Engineer: The target is a putative sensory transduction regulator from Orbus.

Target sequence: MTELSQIAQWLNKMNVDFYQDEDDFTIHLSYLQKIDGIYEAKIELIDDILKVVITAQIKLSAIISLMAELSQINQSIYFTKIYLDIVDDSEPKIIFTYAIHAADDLTFNQFSLSLASVEEEALQVIGELNSCELLNNKCRDTHQSIVPLVFH

Starting minibinder sequence: PSEEELKARALRLFLKKVESDPELRRKFERLGPLGVRVVKVKDLGPGGRLLATARVRFKRAELPHEFLIFVDSKGEVAVLGEREISEEVFAQNN

Structure prediction before any mutation:
């Protein structure tokens, strides 16, 4: 039986930054959440299901483009479920999730591979969105510095 | 490996990608790199995968450029994104 404390031990072994939520089932992956365009990155362990969640905020202008491309994007990935969260009174988000069973003894190598797979798939998509200037980049204050659009 | 060793690895692999990729090579030749450095590297776990940020000053560009790159387990580099950055951002270590 995998426990949240074991996940934390593995993250420590990986020398990555994280913190535990006020609840007893969530770890926030700080080292990913600081990546430009990442809104949230977390691990949840509930009822022996380990779920990795990576969330990026997208511009309103990106919604139509992403809806048109979403099927192709999902076809290009293996482990990650990708969906858009378009709720009226909040900024739209693209969400990457992967859930694995943790009821049996999950190993460090299995955990590391699963996490890396989600990161790779999410970073690939996020990098594409960033290149097309479709991310709502909160970490980059456009007022403080000249952050021009990428020119072709 | 130390952080500097990871940065050096990410930098070496990024520059190899620039030389091998016609579009990136043409861009670098056109703009004229004055210096390339990796300012940030993140070890994403076993397998040698890295998330790295490289900054390039070009002699023929008004602003420095910043690249987000992914180093896979085979040492190949994917440029995850590119943007122009201000001189103030260029001076920062993220």
């Amino acid at each position: 039986m995998t426990e949240l404390s074991q996940i934390a031990q593995w993250l420590n072994k990986m020398n990555v930054d994280f913190y535990q939520d006020e609840d007893d089932f969530t770890i926030h992956l700080s080292y990913l959440q600081k990546i430009d365009g990442i809104y949230e990155a977390k691990i949840e362990l509930i009822d022996d299901i380990l779920k990795v969640v990576i969330t990026a905020q997208i511009k309103l202008s990106a919604i139509i483009s992403l809806m048109a491309e979403l099927s192709q994007i999902n076809q290009s990935i293996y482990f990650t479920k990708i969906y858009l969260d378009i709720v009226d009174d909040s900024e739209p988000k693209i969400i990457f999730t992967y859930a694995i069973h943790a009821a049996d003894d999950l190993t460090f190598n299995q955990f590391s591979l699963s996490l890396a797979s989600v990161e790779e798939e999410a970073l690939q998509v996020i990098g594409e969105l960033n290149s097309c200037e479709l991310l709502n980049n909160k970490c980059r204050d456009t007022h403080q510095s000249i952050v021009p659009l990428v020119f072709h | 490996p130390s952080e500097e060793e990871l940065k050096a690895r990410a930098l070496r692999l990024f520059l190899k990608k620039v030389e091998s990729d016609p579009e990136l090579r043409r861009k670098f030749e056109r703009l004229g790199p004055l210096g390339v450095r990796v300012v940030k590297v993140k070890d994403l776990g076993p397998g040698g995968r890295l998330l790295a940020t490289a900054r390039v000053r070009f002699k023929r560009a008004e602003l420095p450029h910043e690249f987000l790159i992914f180093v896979d387990s085979k040492g190949e580099v994917a440029v995850l994104g590119e943007r122009e950055i201000s001189e103030e951002v260029f001076a920062q270590n993220n």

All structures and outcomes discussed here are computed predictions, unverified by measurement.

How do the binder mutations Leu51Tyr and Thr53Asn affect affinity?

Analyst: They have no discernible effect on predicted affinity. Both sit in strand 2, and the binder has no reliable placement on the target with or without them. The starting design stays.

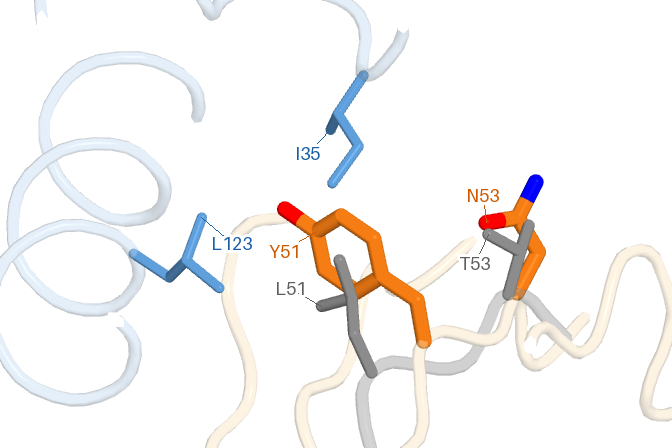
Leu51Tyr and Thr53Asn near target Ile35 and Leu123, with old side chains gray, new ones orange and target residues blue. The close-ups each come from a single predicted structure, whose polar contacts are dashed; only those that persist from model to model count as bonds in the text.

Engineer: Is Leu51Tyr with Leu80Asn predicted to strengthen or weaken binding?

Analyst: It is predicted to weaken it. Position 80 in strand 4 turns polar, but neither design docks convincingly, so contacts cannot explain the drop.

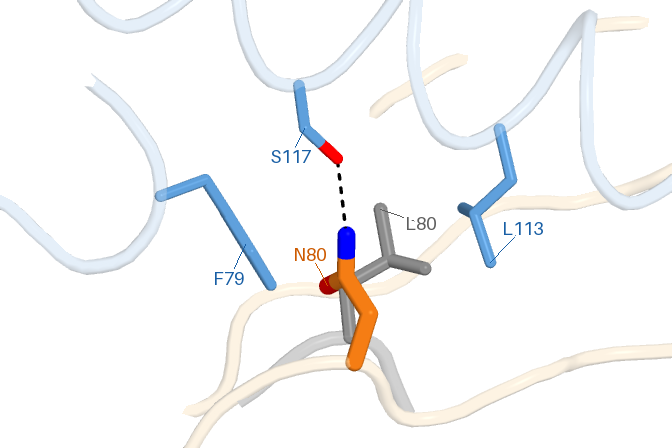
Leu80Asn with target Phe79, Leu113 and Ser117, the old binder overlaid on the new pose.

Engineer: Which binds more tightly, the start or a design with Leu51Tyr, Arg60Asn and Leu80Asn?

Analyst: The start, by prediction. This design also removes a positive charge from a binder loop, and its placement remains uncertain.

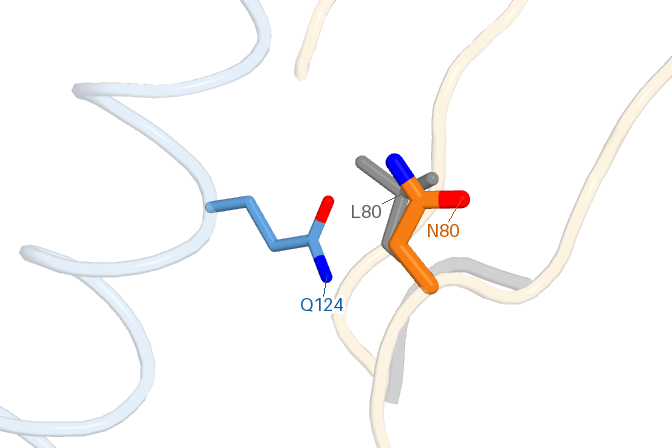
Leu80Asn with target Gln124, the old binder overlaid on the new pose.

Engineer: Is Leu51Tyr with Leu68Tyr worth synthesizing for tighter binding?

Analyst: Probably not; predicted binding looks unchanged. These tyrosines on strands 2 and 3 still leave the binder without a defined site.

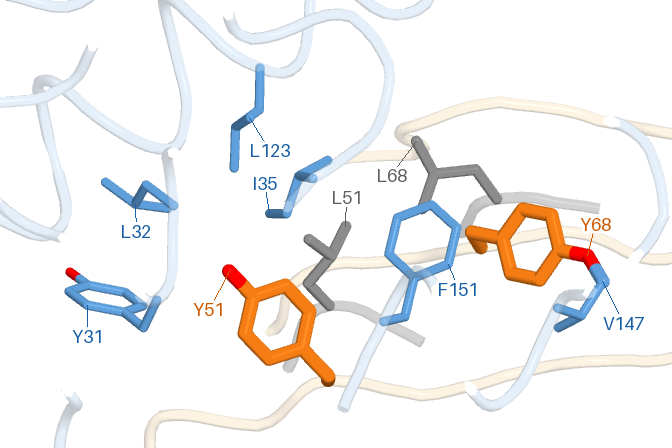
Leu51Tyr and Leu68Tyr with target Tyr31, Leu32, Ile35 and Leu123.

Engineer: Would Arg49Met, Phe70Tyr and Leu80Lys help or hurt?

Analyst: They are expected to hurt. They alter a loop, strand 3 and strand 4 at once, and there are no trustworthy contacts to say which is responsible.

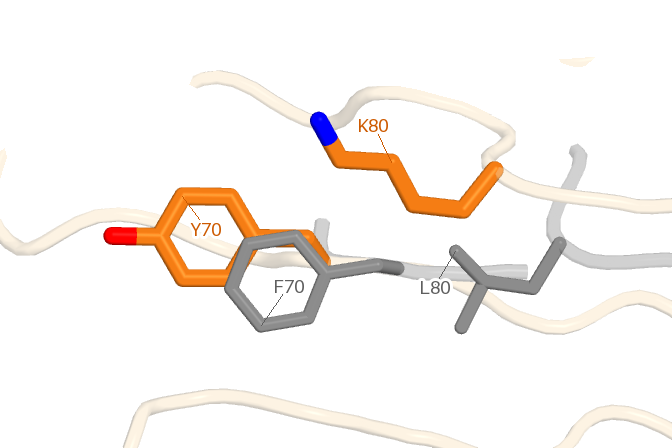
Leu80Lys and Phe70Tyr, the old binder overlaid on the new pose.

Engineer: What are Lys42Asn and Leu51Tyr likely to do to binding?

Analyst: Likely enhance it greatly. The binder now settles into a well-defined position. Asn42 on strand 1 rests against target Ile35, while Tyr51 reaches both Ile35 in a target loop and Leu123 in a target helix. An aromatic ring suits those hydrophobic side chains, but Tyr51 appears in earlier designs without a gain, so the pair may work together. This becomes the best design so far.

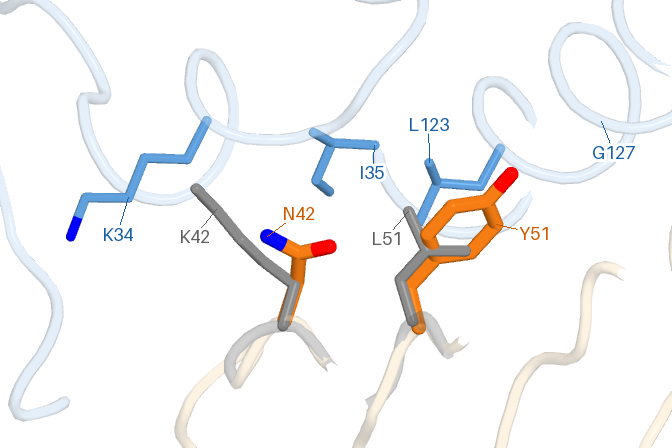
Lys42Asn and Leu51Tyr with target Lys34, Ile35, Leu123 and Gly127, the old binder overlaid on the new pose.

Engineer: Building on that, how does Asn42Met affect affinity?

Analyst: Predicted affinity falls sharply. Asn42 lies against target Ile35, whereas with methionine the whole binder loses its clear placement. Since lysine and methionine are both longer, I infer that a compact polar side chain fits best, even beside a hydrophobic residue. Asn42 stays.

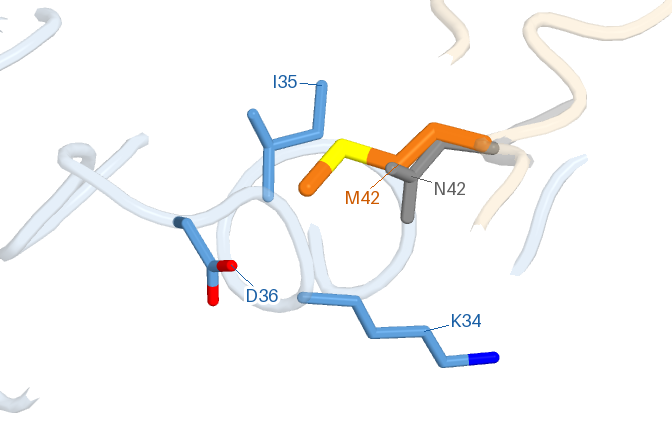
Asn42Met with target Lys34, Ile35 and Asp36, the variant overlaid on the earlier pose.

Engineer: Are Arg83Phe, Glu84Arg and Glu88Lys predicted to strengthen or weaken binding?

Analyst: To weaken it considerably. On strand 4, Arg83 and Glu84 only graze the target. Phe83 instead presses against target Asn130, Ser131, His143 and Ser145, and Arg84 forms a hydrogen bond with target Gln144, backbone to backbone. But Lys88 in helix 3 gives up Glu88's salt bridge to target Arg140, and binder Glu82 loses its backbone hydrogen bond to Ser131.

Binder Glu66 takes over Arg140, and binder Leu80 and Ile85 gain contacts, yet these apparently fail to compensate. No single mutation can be blamed, and none is kept.

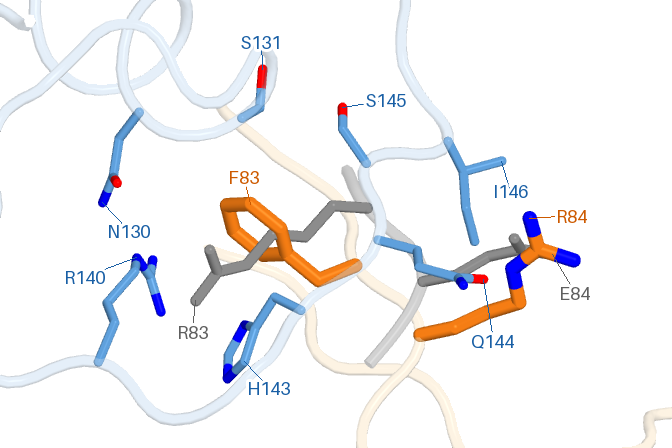
Arg83Phe and Glu84Arg with target Asn130, Ser131, Arg140, His143, Gln144 and Ser145.

Engineer: Which binds more tightly, the best design so far or one adding Phe70Ser and Gly81Tyr?

Analyst: The best design so far, by a wide predicted margin. Its Phe70 leans on target Glu120, and Gly81 on strand 4 skims target Gly127 and Ser131. The variant no longer docks reliably. Serine may remove useful packing, tyrosine may crowd the target helix, or both.

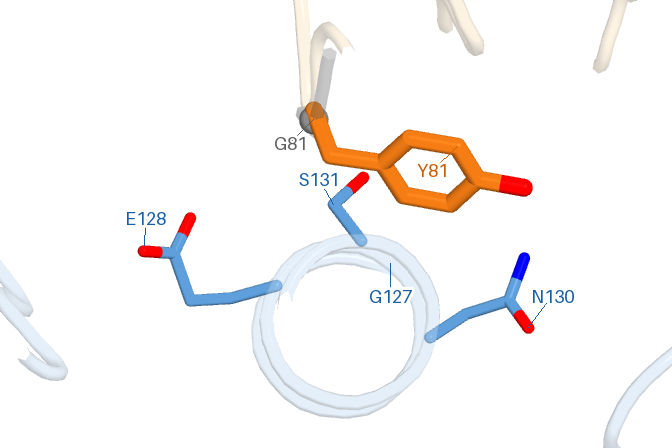
Gly81Tyr with target Gly127, Glu128, Asn130 and Ser131, the variant overlaid on the earlier pose.

Engineer: Is adding Leu80Asn alone worth a synthesis?

Analyst: Yes, predicted binding improves. Leu80 sits against target Leu123 and Gln124. Asn80 hydrogen-bonds to the backbone of Leu123 and keeps the main-chain hydrogen bond with target Glu128, although binder Arg49 loses its salt bridge to target Glu120. This mutation also appears in earlier, poorer designs, so the amide probably pays only once the binder is seated. It is carried forward.

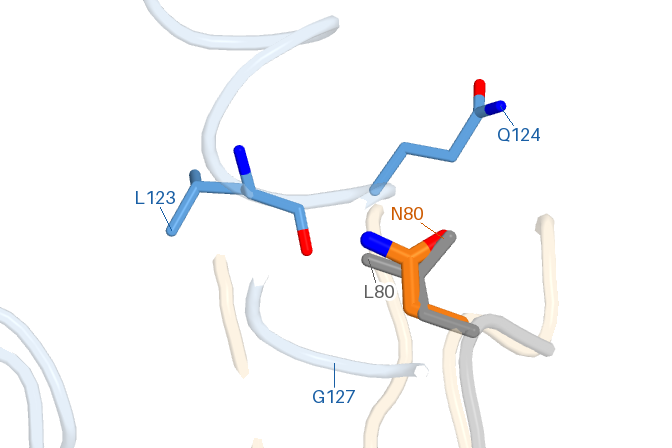
Leu80Asn with target Leu123, Gln124 and Gly127.

Engineer: Would Glu84Arg help or hurt?

Analyst: Neither, in the prediction. This strand 4 position makes no lasting target contact with either charge. Binder Val89 leaves target Asp141 at no evident cost. Glu84 stays.

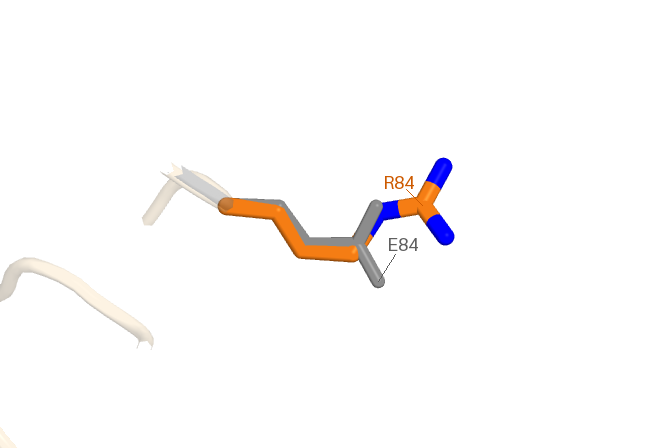
Glu84Arg, the old binder overlaid on the new pose.

Engineer: What are Arg60Asn, Leu63Ile and Leu68Tyr likely to do?

Analyst: Likely enhance binding. Loop positions 60 and 63 do not engage the target before or after. On strand 3, Leu68 meets target Asn130, while Tyr68 also covers Gly127, whose lack of a side chain plausibly leaves room for a ring. Binder Phe70 gains contact with target Leu123, and binder Arg83 with Ser131, while binder Lys40 loses a hydrogen bond to the backbone of target Lys34. The tyrosine's share is not isolated, and all three mutations are kept.

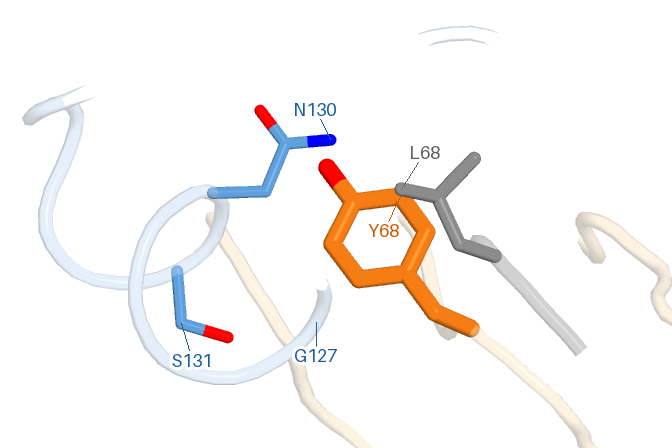
Leu68Tyr with target Gly127, Asn130 and Ser131.

Engineer: How does Thr53Asn affect affinity?

Analyst: There is no discernible predicted effect. Unlike threonine, Asn53 hydrogen-bonds to target Asp36. The binder shifts and Lys40 regains its bond to target Lys34, but binder Lys40, Tyr68 and Arg83 lose packing against Asp36, Gly127 and Ser131, respectively. Gains and losses seem to cancel, so Thr53 stays.

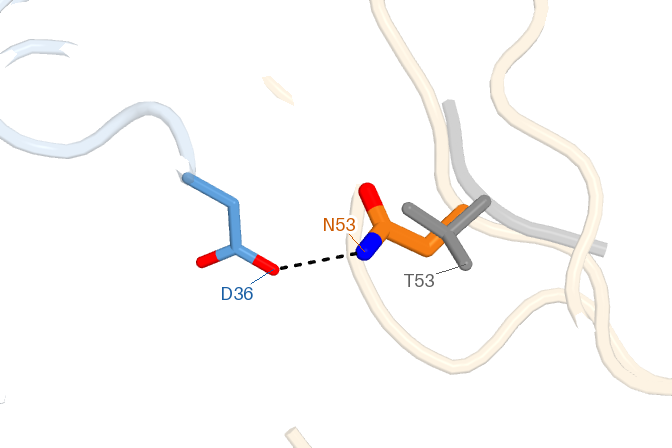
Thr53Asn with target Asp36.

Engineer: Are Gly35Glu, Thr53Asn and Val89Glu predicted to strengthen or weaken binding?

Analyst: Neither; predicted binding stays about the same. None of the original residues holds the target. Glu35 on strand 1 remains unengaged, and Glu89 in helix 3 only brushes target Arg140 and His143. The hydrogen bonds from Asn53 and Lys40 return, while packing by Lys40 on target Asp36 and Tyr68 on target Gly127 goes again. Nothing is kept.

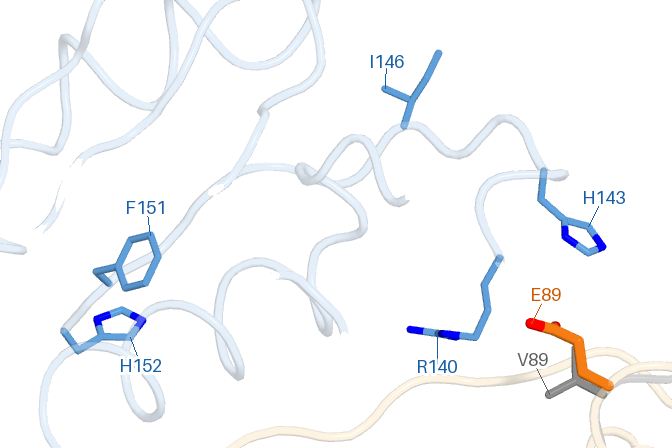
Val89Glu with target Arg140, His143 and Ile146.

Engineer: Which binds more tightly, the best design so far or one adding Thr53Asn and Gln92Glu?

Analyst: Neither; they look equivalent in the model. Loop position 92 has no stable target partner either way. The same exchange of packing for hydrogen bonds recurs, and binder Phe70 also leaves target Leu123. Both mutations are dropped.

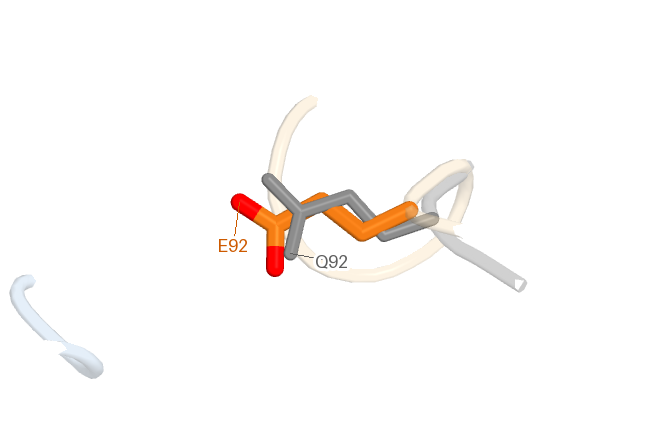
Gln92Glu, the old binder overlaid on the new pose.

Engineer: Is Phe90Ile worth synthesizing?

Analyst: No, it is predicted to bind worse. Neither residue at this helix 3 position contacts the target consistently, yet the binder shifts and loses packing against target Asp36, Gly127 and Ser131. The ring may support the binder's own fold, though the contacts cannot establish that. Phe90 stays.

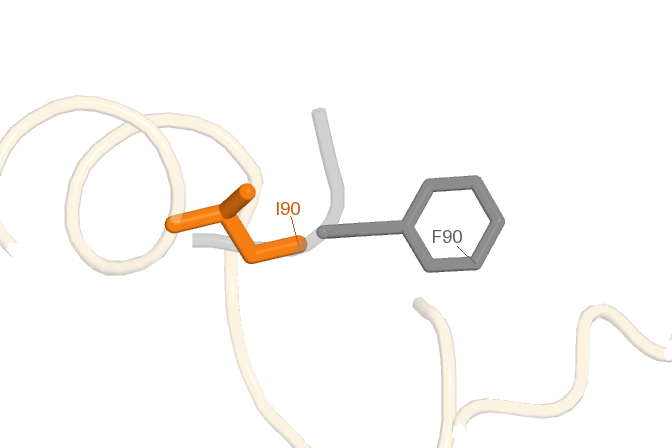
Phe90Ile, the old binder overlaid on the new pose.

Engineer: Would Ser73Ala help or hurt?

Analyst: Neither is expected. This loop residue has no persistent target contact with or without its hydroxyl, and serine remains.

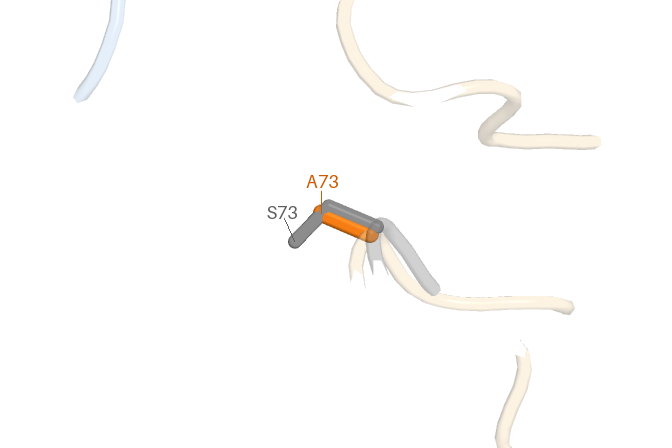
Ser73Ala, with no target residue close enough to draw.

Engineer: What are Gly35Glu, Thr53Asn and Gln92Glu likely to do?

Analyst: Likely nothing to predicted binding. The glutamates, like the residues they replace, find no regular partner. Asn53 again bonds to target Asp36, perhaps offset by lost packing from binder Tyr68, Phe70 and Arg83 onto target Gly127, Leu123 and Ser131. These mutations are not kept.

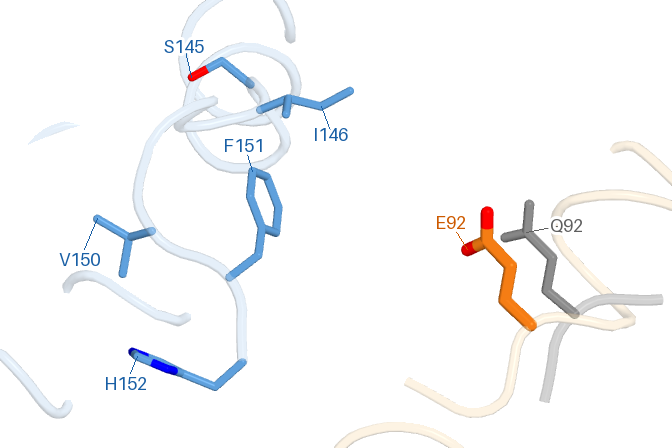
Gln92Glu with target Ser145, Ile146, Val150, Phe151 and His152.

Engineer: Which design is best overall?

Analyst: The one carrying Lys42Asn, Leu51Tyr, Arg60Asn, Leu63Ile, Leu68Tyr and Leu80Asn. It has a confidently modelled interface and is predicted to bind far better than the start.

Final sequence: PSEEELKARALRLFLKKVESDPELRRKFERLGPLGVRVVKVNDLGPGGRLYATARVRFKNAEIPHEFYIFVDSKGEVAVNGEREISEEVFAQNN

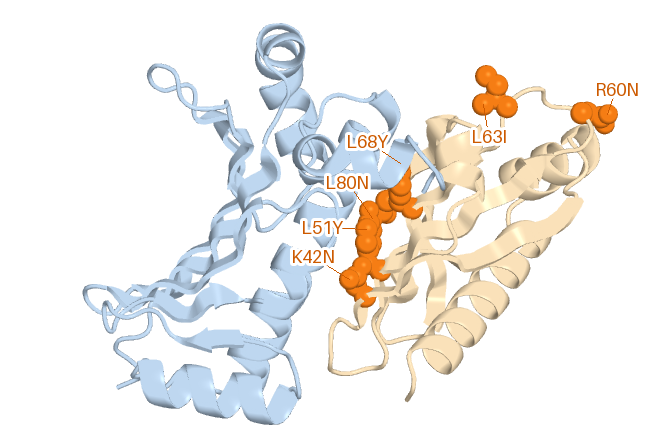
The final complex, with the target pale blue, the binder pale orange and mutated side chains as orange spheres.

Engineer: What does this target want from a binder?

Analyst: The predictions favor strands laid across the target's Ile35 loop and the helix around Leu123. At the loop, they favor a compact amide at binder position 42, a tyrosine at 51 spanning Ile35 and Leu123, and a positive Lys40 pairing with target Asp36.

Along the helix, they favor aromatic rings at binder positions 68, over Gly127 and Asn130, and 70, over Glu120 and Leu123. A short amide at 80 bonds to the target backbone, while binder Glu82's backbone and Arg83 hold target Ser131. From a binder loop, Leu44 and Pro46 add nonpolar contact with target Tyr31 and Met14, and Arg49 pairs with target Glu119.

The predictions disfavor methionine at 42 and isoleucine at 90, even though the latter lies outside the interface. They also disfavor shrinking 70 while enlarging Gly81, and combining Arg83Phe with charge reversals at 84 and 88. Extra charges at unengaged positions bring no predicted gain, nor does a hydrogen bond from 53 that comes with lost packing.